Designing a minibinder for a fungal glycolipid transfer protein domain

A lone tryptophan distinguishes the site studied here, a largely helical surface of a glycolipid transfer protein domain-containing protein from Orbiliaceae. The binder has 85 residues. Every structure and every effect on binding below is computed, not measured.

Target sequence: MSSSDAQTFIAGVKVSFKDVPTTPGVDTVSFLGASESLVGLFDILGSTSFGPVKSDLNGNITKLQKRYDAAKEKSGTLQELVLAERAEKKKDATEGLVWLLRGLDFTARGIRHNLDNPTEELATSFQHAYDGTLKQYHNFVVKGIFSVAMKATPYRKDFYPKVGDEASIKEWLEALEKNVTILQKFYDDTPEAKF

Starting binder: SINERRAEELIEAVEEIREEVDKAVEEGDLEALKKQFYKLLMTLYKYFHDYGLEVSEEYQIELVDFKEETLEKVQELEEEEAAAQ

Predicted complex (target, then binder):
């Protein structure tokens, strides 16, 4: 055991996206657990500055958890959960999952971009992620909140030792990206999920 | 209208935050200042993202300026405390 074995984000996740079953659909309980673990990454990125992001992620997780608890037998996968909710003409968790996916996609793209561009600092990488994911949904004031948050991100040399080794981060990230892609495709292909 | 009611709520909340920011800055109280900055971010996010509040462009600029000014004060106090340690 290395003398530098401080607990990292990857080592401390309760549920990894790697362990979320995606066949026949995305398992609800493990996906929510993995999403909950991901929220902790924002403590490393900037706990105060990313407060709104953490709150938004947690709020959307809660909407999904509430739906799951109310209709467990029809909510084993997220696809089932959404379809059952829409059949009841309700939308809270369906809309919550759309926003959760946008937040997860933002996170995934920020990290992916930084890993792919190792001379770049996180502020630039997350700005790129923001432009491609969340920016289109935000008004001027909210854009200002995110601008501050991305400028406040740590340098790579301070960030990655707290997150994990590159191989472990890439495995976790690939699984996160897989989950997001599957669920975004579900919404794209499923008129019944519209609200 | 609900938009007008929410705008009045926001104005009142921001003025309370502004008073507490001024107090925290005068006292050099970094933890109090960080708490108010967090509350400001959460308040702005709630009203503009969650509620979709519509207010004048002038007021939007004022809010963004206040947020940026508050962040600068947090950073200044953080530097002062780091230098003192």
């Amino acid at each position: 055991m290395s003398s530098s074995d401080a607990q990292t984000f990857i080592a401390g996740v309760k549920v990894s996206f790697k362990d979320v079953p995606t066949t026949p659909g995305v398992d609800t309980v493990s996906f929510l657990g993995a999403s909950e673990s991901l929220v902790g990454l924002f403590d490393i990125l900037g706990s105060t500055s990313f407060g709104p992001v953490k709150s938004d992620l947690n709020g959307n997780i809660t909407k999904l958890q509430k739906r799951y608890d109310a209709a467990k037998e029809k909510s084993g996968t997220l696809q089932e959960l959404v379809l059952a909710e829409r059949a009841e003409k309700k939308k809270d968790a369906t809309e919550g999952l759309v926003w959760l996916l946008r937040g997860l996609d933002f996170t995934a793209r920020g990290i992916r971009h930084n890993l792919d561009n190792p001379t770049e600092e996180l502020a630039t990488s997350f700005q790129h992620a923001y432009d491609g994911t969340l920016k289109q949904y935000h008004n001027f004031v909210v854009k200002g909140i995110f601008s501050v948050a991305m400028k406040a991100t740590p340098y790579r040399k301070d960030f990655y030792p707290k997150v994990g080794d590159e191989a472990s981060i890439k495995e976790w990230l690939e699984a996160l990206e897989k989950n997001v892609t599957i669920l975004q495709k579900f919404y794209d292909d499923t008129p019944e999920a519209k609200f | 209208s609900i938009n007008e009611r929410r705008a009045e709520e926001l104005i009142e909340a921001v003025e309370e935050i502004r008073e507490e920011v001024d107090k925290a800055v005068e006292e050099g109280d970094l933890e109090a200042l960080k708490k108010q900055f967090y509350k400001l971010l959460m308040t702005l996010y709630k009203y503009f993202h969650d509620y979709g509040l519509e207010v004048s462009e002038e007021y939007q600029i004022e809010l963004v300026d206040f947020k940026e000014e508050t962040l600068e004060k947090v950073q200044e106090l953080e530097e002062e405390e780091a230098a003192a340690q």

At the outset, the binder's second helix lies across the target's Thr48 to Asp56 stretch and reaches Trp99, Val141 and Ile145. Its third helix runs along target residues Phe140 to Val148. Each round alters the working design, meaning the best so far, and is compared with it.

Round 1. Should changing Tyr45 to Phe and His49 to Phe be avoided? Prediction: no, it boosts binding. Both positions lie in the binder's second helix. Phe45 sheds the hydroxyl but keeps tyrosine's contacts with the target's Pro52, Asp56, Val142 and Ile145. Phe49 rests against Trp99, as histidine did, and also reaches the target's His138. Less polar rings probably suit these largely nonpolar surroundings, though neither substitution can be credited alone. Both enter the working design.

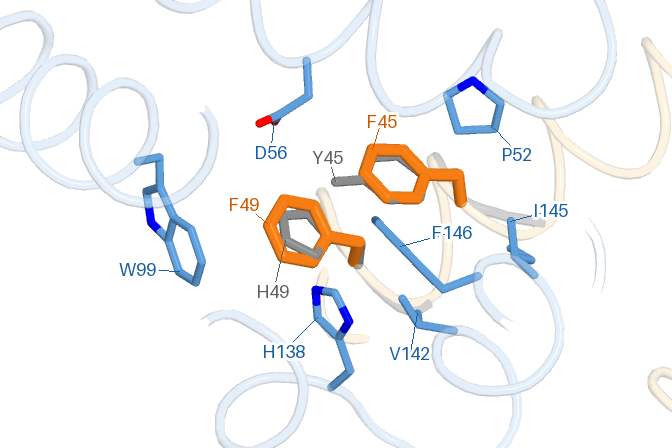
Tyr45 to Phe and His49 to Phe near the target's Pro52, Trp99, His138 and Ile145, with old side chains gray, new ones orange and target residues blue. Throughout, dashed lines are the polar contacts of just the one model drawn; the description keeps to bonds found in a majority of the models.

Round 2. How would Leu44 to Ile with Leu53 to Met change the interaction? Prediction: it would weaken it greatly. Ile44, in the second helix, meets the target's Val141 and Ile145 just as leucine does. In a binder loop, Leu53 grazes the target's Asn139, while Met53 finds no lasting partner. Such small contact changes do not explain so large a loss. The pair is dropped.

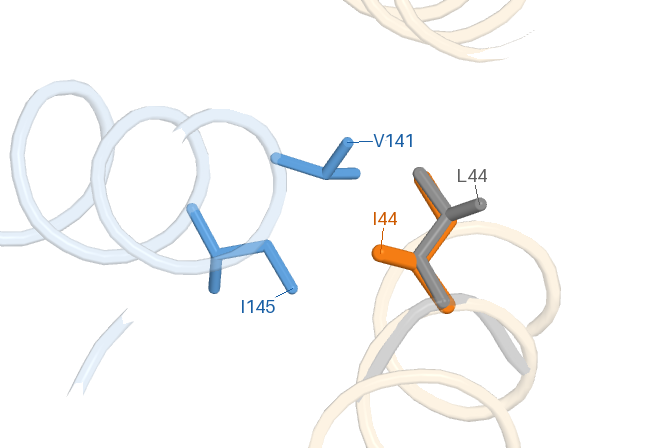
Leu44 to Ile beside the target's Val141 and Ile145.

Round 3. In which direction do Phe45 to Leu and Phe48 to Lys push binding? Prediction: sharply downward. The variant cannot be placed reliably on the target, so its contacts are unknown. It gives up the ring at 45 and the ring at 48, which lies against the target's Asn139 and Val141. A smaller side chain and a new charge may both fit poorly on this nonpolar face. Neither is kept.

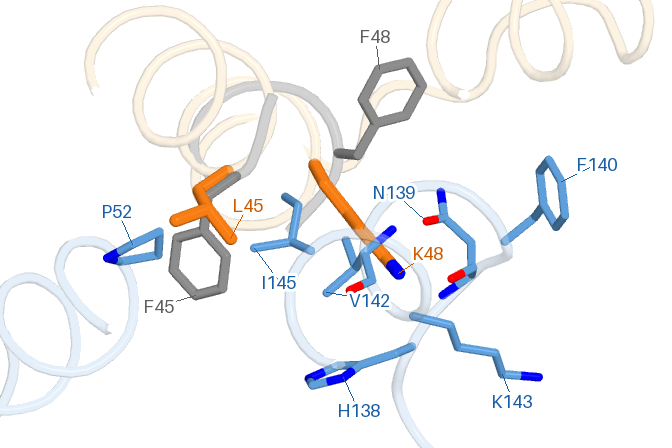
Phe45 to Leu and Phe48 to Lys, laid onto the earlier design's pose, near the target's Pro52, Asn139, Val142 and Ile145.

Round 4. Should Phe45 to Arg be avoided? Prediction: yes, binding drops steeply. Arginine still touches the target's Pro52 and forms a salt bridge with Asp56, but it loses Val142 and Ile145. The binder's Leu41 also leaves Ile145. The ion pair, even with small gains at the binder's Phe48 and Phe49, apparently cannot replace the nonpolar packing. Phe45 stays.

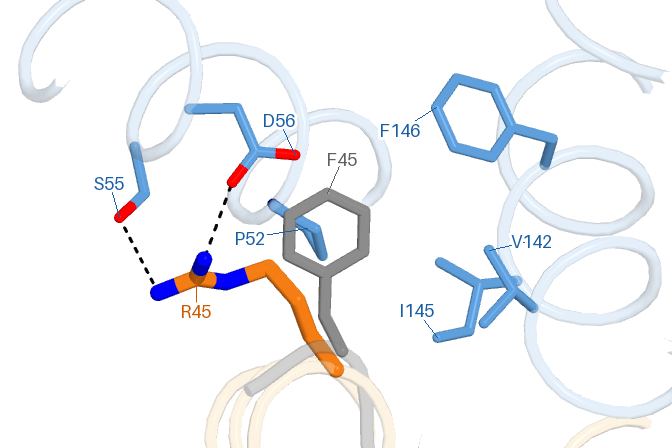
Phe45 to Arg among the target's Pro52, Asp56, Val142 and Ile145.

Round 5. How would Tyr38 to His change the interaction? Prediction: it likely wouldn't change it. Tyrosine, in the second helix, sits against the target's Thr48 and Gly51, whereas the smaller histidine only brushes those residues and Ser47. Close packing here seems to contribute little. The working design retains Tyr38.

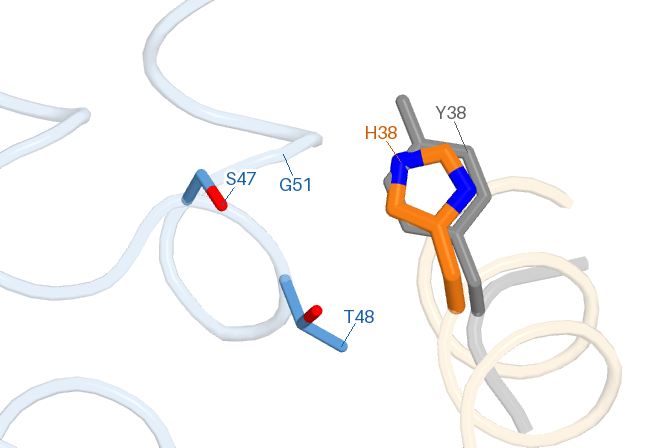
Tyr38 to His beside the target's Ser47, Thr48 and Gly51.

Round 6. In which direction does Leu44 to Met push binding? Prediction: nowhere; it stays about level. Methionine, flexible and similarly hydrophobic, covers the same target residues, Val141 and Ile145. Nearby, the binder's Phe48 gains a backbone hydrogen bond to Asn139 and Phe49 reaches Val142, while Leu41 slips off Ile145. Leu44 remains.

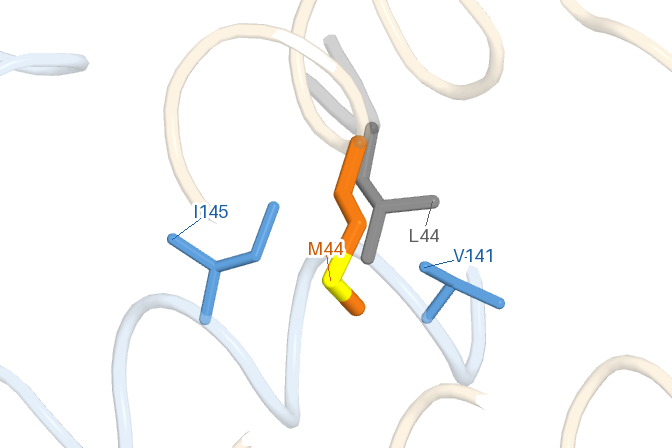
Leu44 to Met against the target's Val141 and Ile145.

Round 7. Should Lys67 to Gly with Leu71 to Pro be avoided? Prediction: yes, binding falls a long way. In the working design, Lys67 lies against the target's Gly144 and Val148, and Leu71 against Val148. The variant has no dependable modelled position on the target. Glycine and proline both tend to destabilize helices, so the third helix may lose its shape along with these contacts. Both substitutions are discarded.

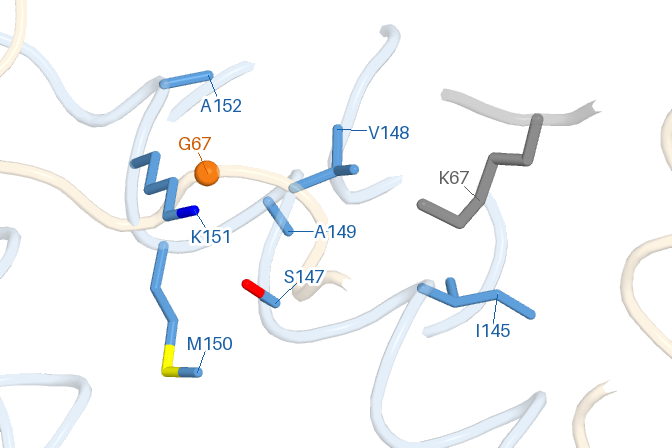
Lys67 to Gly, laid onto the earlier design's pose, near the target's Ile145, Ser147 and Val148.

Round 8. How would Met42 to Trp with Phe45 to Leu change the interaction? Prediction: it would weaken it severely. Met42, in the second helix, fits against the target's Gly51 and Pro52, where tryptophan may be too bulky. Leucine again removes the ring spanning Pro52 and Ile145. The variant's placement is too uncertain to show contacts, and either substitution could be responsible. Neither carries forward.

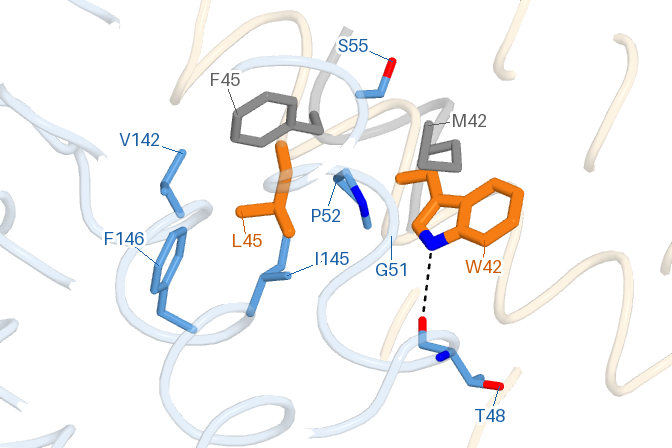
Met42 to Trp and Phe45 to Leu near the target's Gly51, Pro52, Val142 and Ile145.

Round 9. In which direction does Phe49 to Glu push binding? Prediction: far downward. Phenylalanine lies firmly against the target's Trp99 and His138, while glutamate only skims these residues, Tyr137 and Val142. The binder's Phe37 also loses Val148. This aromatic corner of the target probably prefers another ring to a carboxylate, which is costly to strip of water. Phe49 stays.

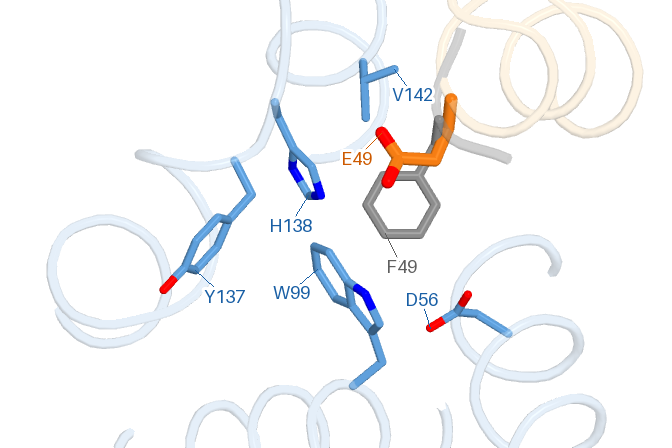
Phe49 to Glu near the target's Trp99, Tyr137, His138 and Val142.

Round 10. Should Tyr38 to Lys with Phe45 to Ile be avoided? Prediction: yes, binding drops heavily. No trustworthy bound arrangement emerges to replace the contacts of Tyr38 at the target's Thr48 and Gly51, or of Phe45 at Pro52 and Ile145. Position 38 tolerates histidine, whereas every variant without a ring at 45 has fared badly. That makes isoleucine the likelier cause, although lysine is not cleared. The working design is unchanged.

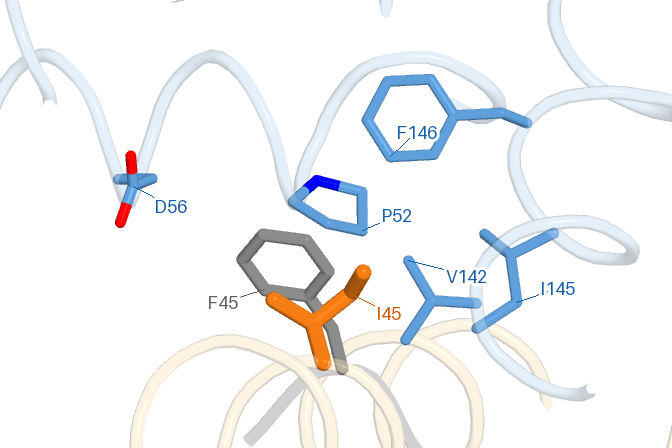
Phe45 to Ile among the target's Pro52, Asp56, Val142 and Ile145.

Round 11. How would Phe37 to Leu with Glu81 to Gln change the interaction? Prediction: it would strengthen it. In the second helix, Phe37 leans on the target's Val148; Leu37 meets Thr48 instead, and Val148 now contacts the binder's Leu41 rather than Lys67. Backbone hydrogen bonds link the binder's Phe48 with Asn139 and its Lys67 with Val141, and its Asp50 no longer sits near the like-charged Asp56. Position 81, in the third helix, has no steady target contact either way, though it loses a negative charge. The smaller leucine may let the helices settle better, but the two effects cannot be separated. Both substitutions are adopted.

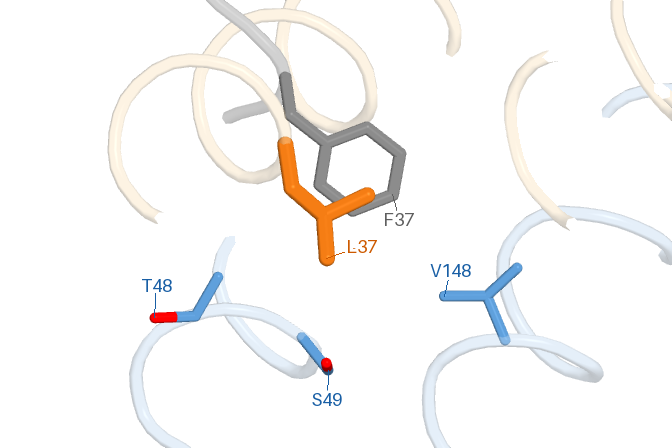
Phe37 to Leu near the target's Thr48, Ser49 and Val148.

Round 12. In which direction does Lys67 to Met push binding? Prediction: upward. Methionine keeps lysine's packing against the target's Gly144 and Ile145 but gives up its hydrogen bond to the Val141 backbone. The binder's Val64 also gains Gly144, while its Glu68 loses a hydrogen bond to Ser147. Removing a charge from this nonpolar stretch plausibly outweighs the lost bonds. Met67 joins the working design.

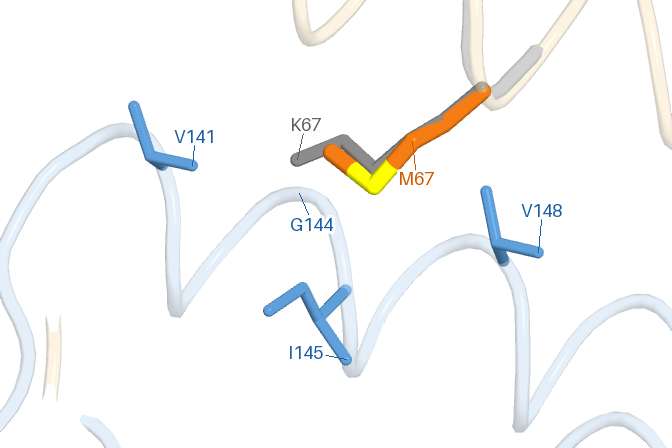
Lys67 to Met beside the target's Val141, Gly144, Ile145 and Val148.

Round 13. Should Tyr38 to Glu with Met67 to Leu be avoided? Prediction: not necessarily; the pair is neutral. Glu38 only grazes the target's Ser47 and Thr48, giving up tyrosine's closer fit. Leu67 keeps Ile145 and trades Gly144 for Val148. The binder's Glu68 loses a salt bridge to the target's Lys151, which Leu71 now touches. Both positions appear tolerant, though opposing effects could cancel. Tyr38 and Met67 remain.

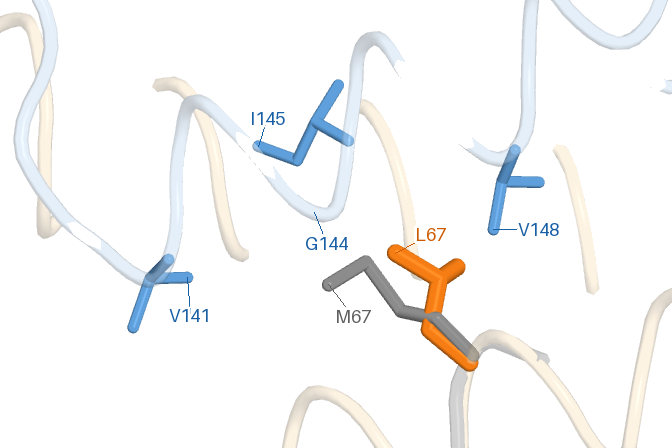
Met67 to Leu beside the target's Gly144, Ile145 and Val148.

Round 14. How would Met67 to Ile change the interaction? Prediction: it likely wouldn't change it. Like leucine, isoleucine holds the target's Ile145 and shifts from Gly144 to Val148. The binder's Leu41 loses Val148, and the Glu68 bridge to Lys151 disappears. Hydrophobic character seems to matter more at 67 than exact shape. Methionine is retained.

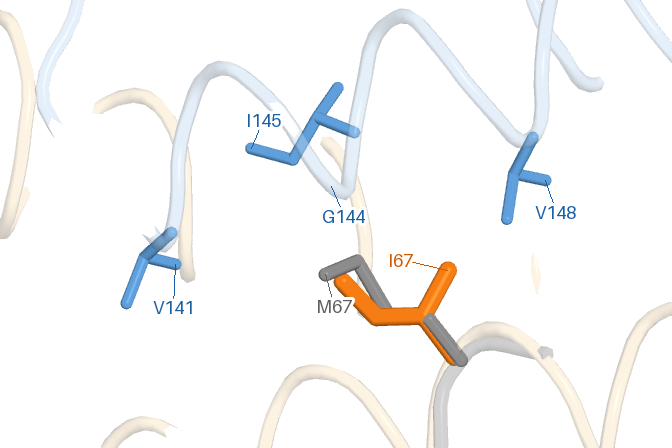
Met67 to Ile beside the target's Gly144, Ile145 and Val148.

Round 15. In which direction does Leu44 to Met push binding in the present working design? Prediction: neither way; it stays put. Methionine again takes over leucine's contacts with the target's Val141 and Ile145, while the binder's Phe45 loses Val142. The two side chains look interchangeable here, and Leu44 stays.

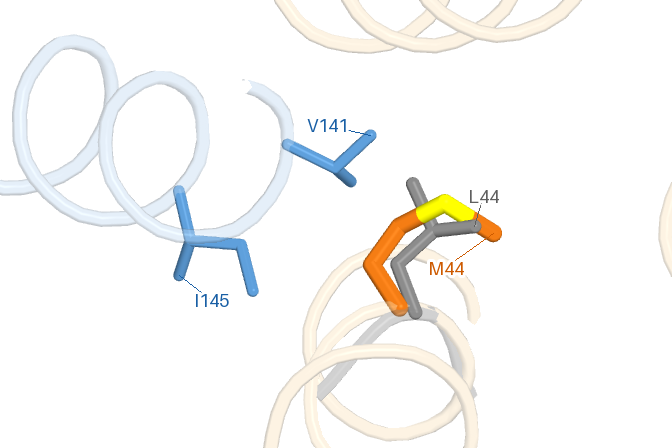
Leu44 to Met against the target's Val141 and Ile145.

The best design is the one from round 12, carrying Phe37 to Leu, Tyr45 to Phe, His49 to Phe, Lys67 to Met and Glu81 to Gln. It is predicted to bind far better than the starting design, and its interface is modelled with confidence.

Final binder: SINERRAEELIEAVEEIREEVDKAVEEGDLEALKKQLYKLLMTLFKYFFDYGLEVSEEYQIELVDFMEETLEKVQELEEEQAAAQ

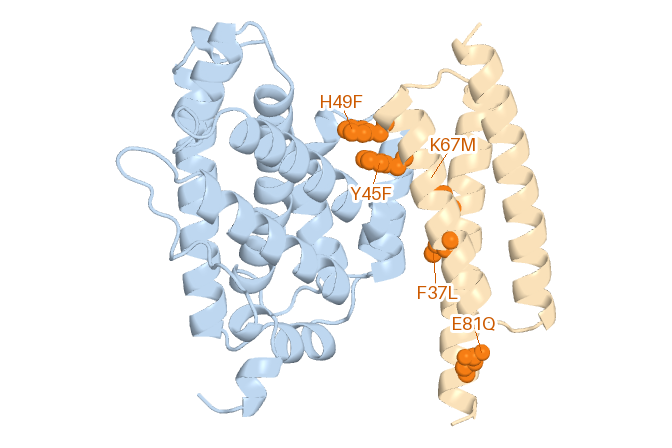
The whole final complex, with the target pale blue, the binder pale orange and side chains that differ from the start as orange spheres.

The predictions favor a mostly nonpolar binder face built around aromatic rings. Phe45 spans the target's Pro52, Val142 and Ile145, and Phe49 meets Trp99 and His138. Phe48 covers Val141, though it is never varied alone. Around these rings, the favored side chains are leucine or methionine at 44, against Val141 and Ile145, and methionine, leucine or isoleucine at 67, against Ile145. Leu37 with Gln81 is preferred as a pair, while position 38 accepts some polar replacements. The binder's Leu41, Met42, Val64 and Leu71 complete the nonpolar face, but their individual worth is untested.

The predictions argue against arginine at 45, despite its salt bridge to the target's Asp56, and against glutamate at 49. With less certainty, since these appear only in pairs, they also disfavor leucine or isoleucine at 45, lysine at 48, tryptophan at 42, Ile44 with Met53, and glycine or proline in the third helix.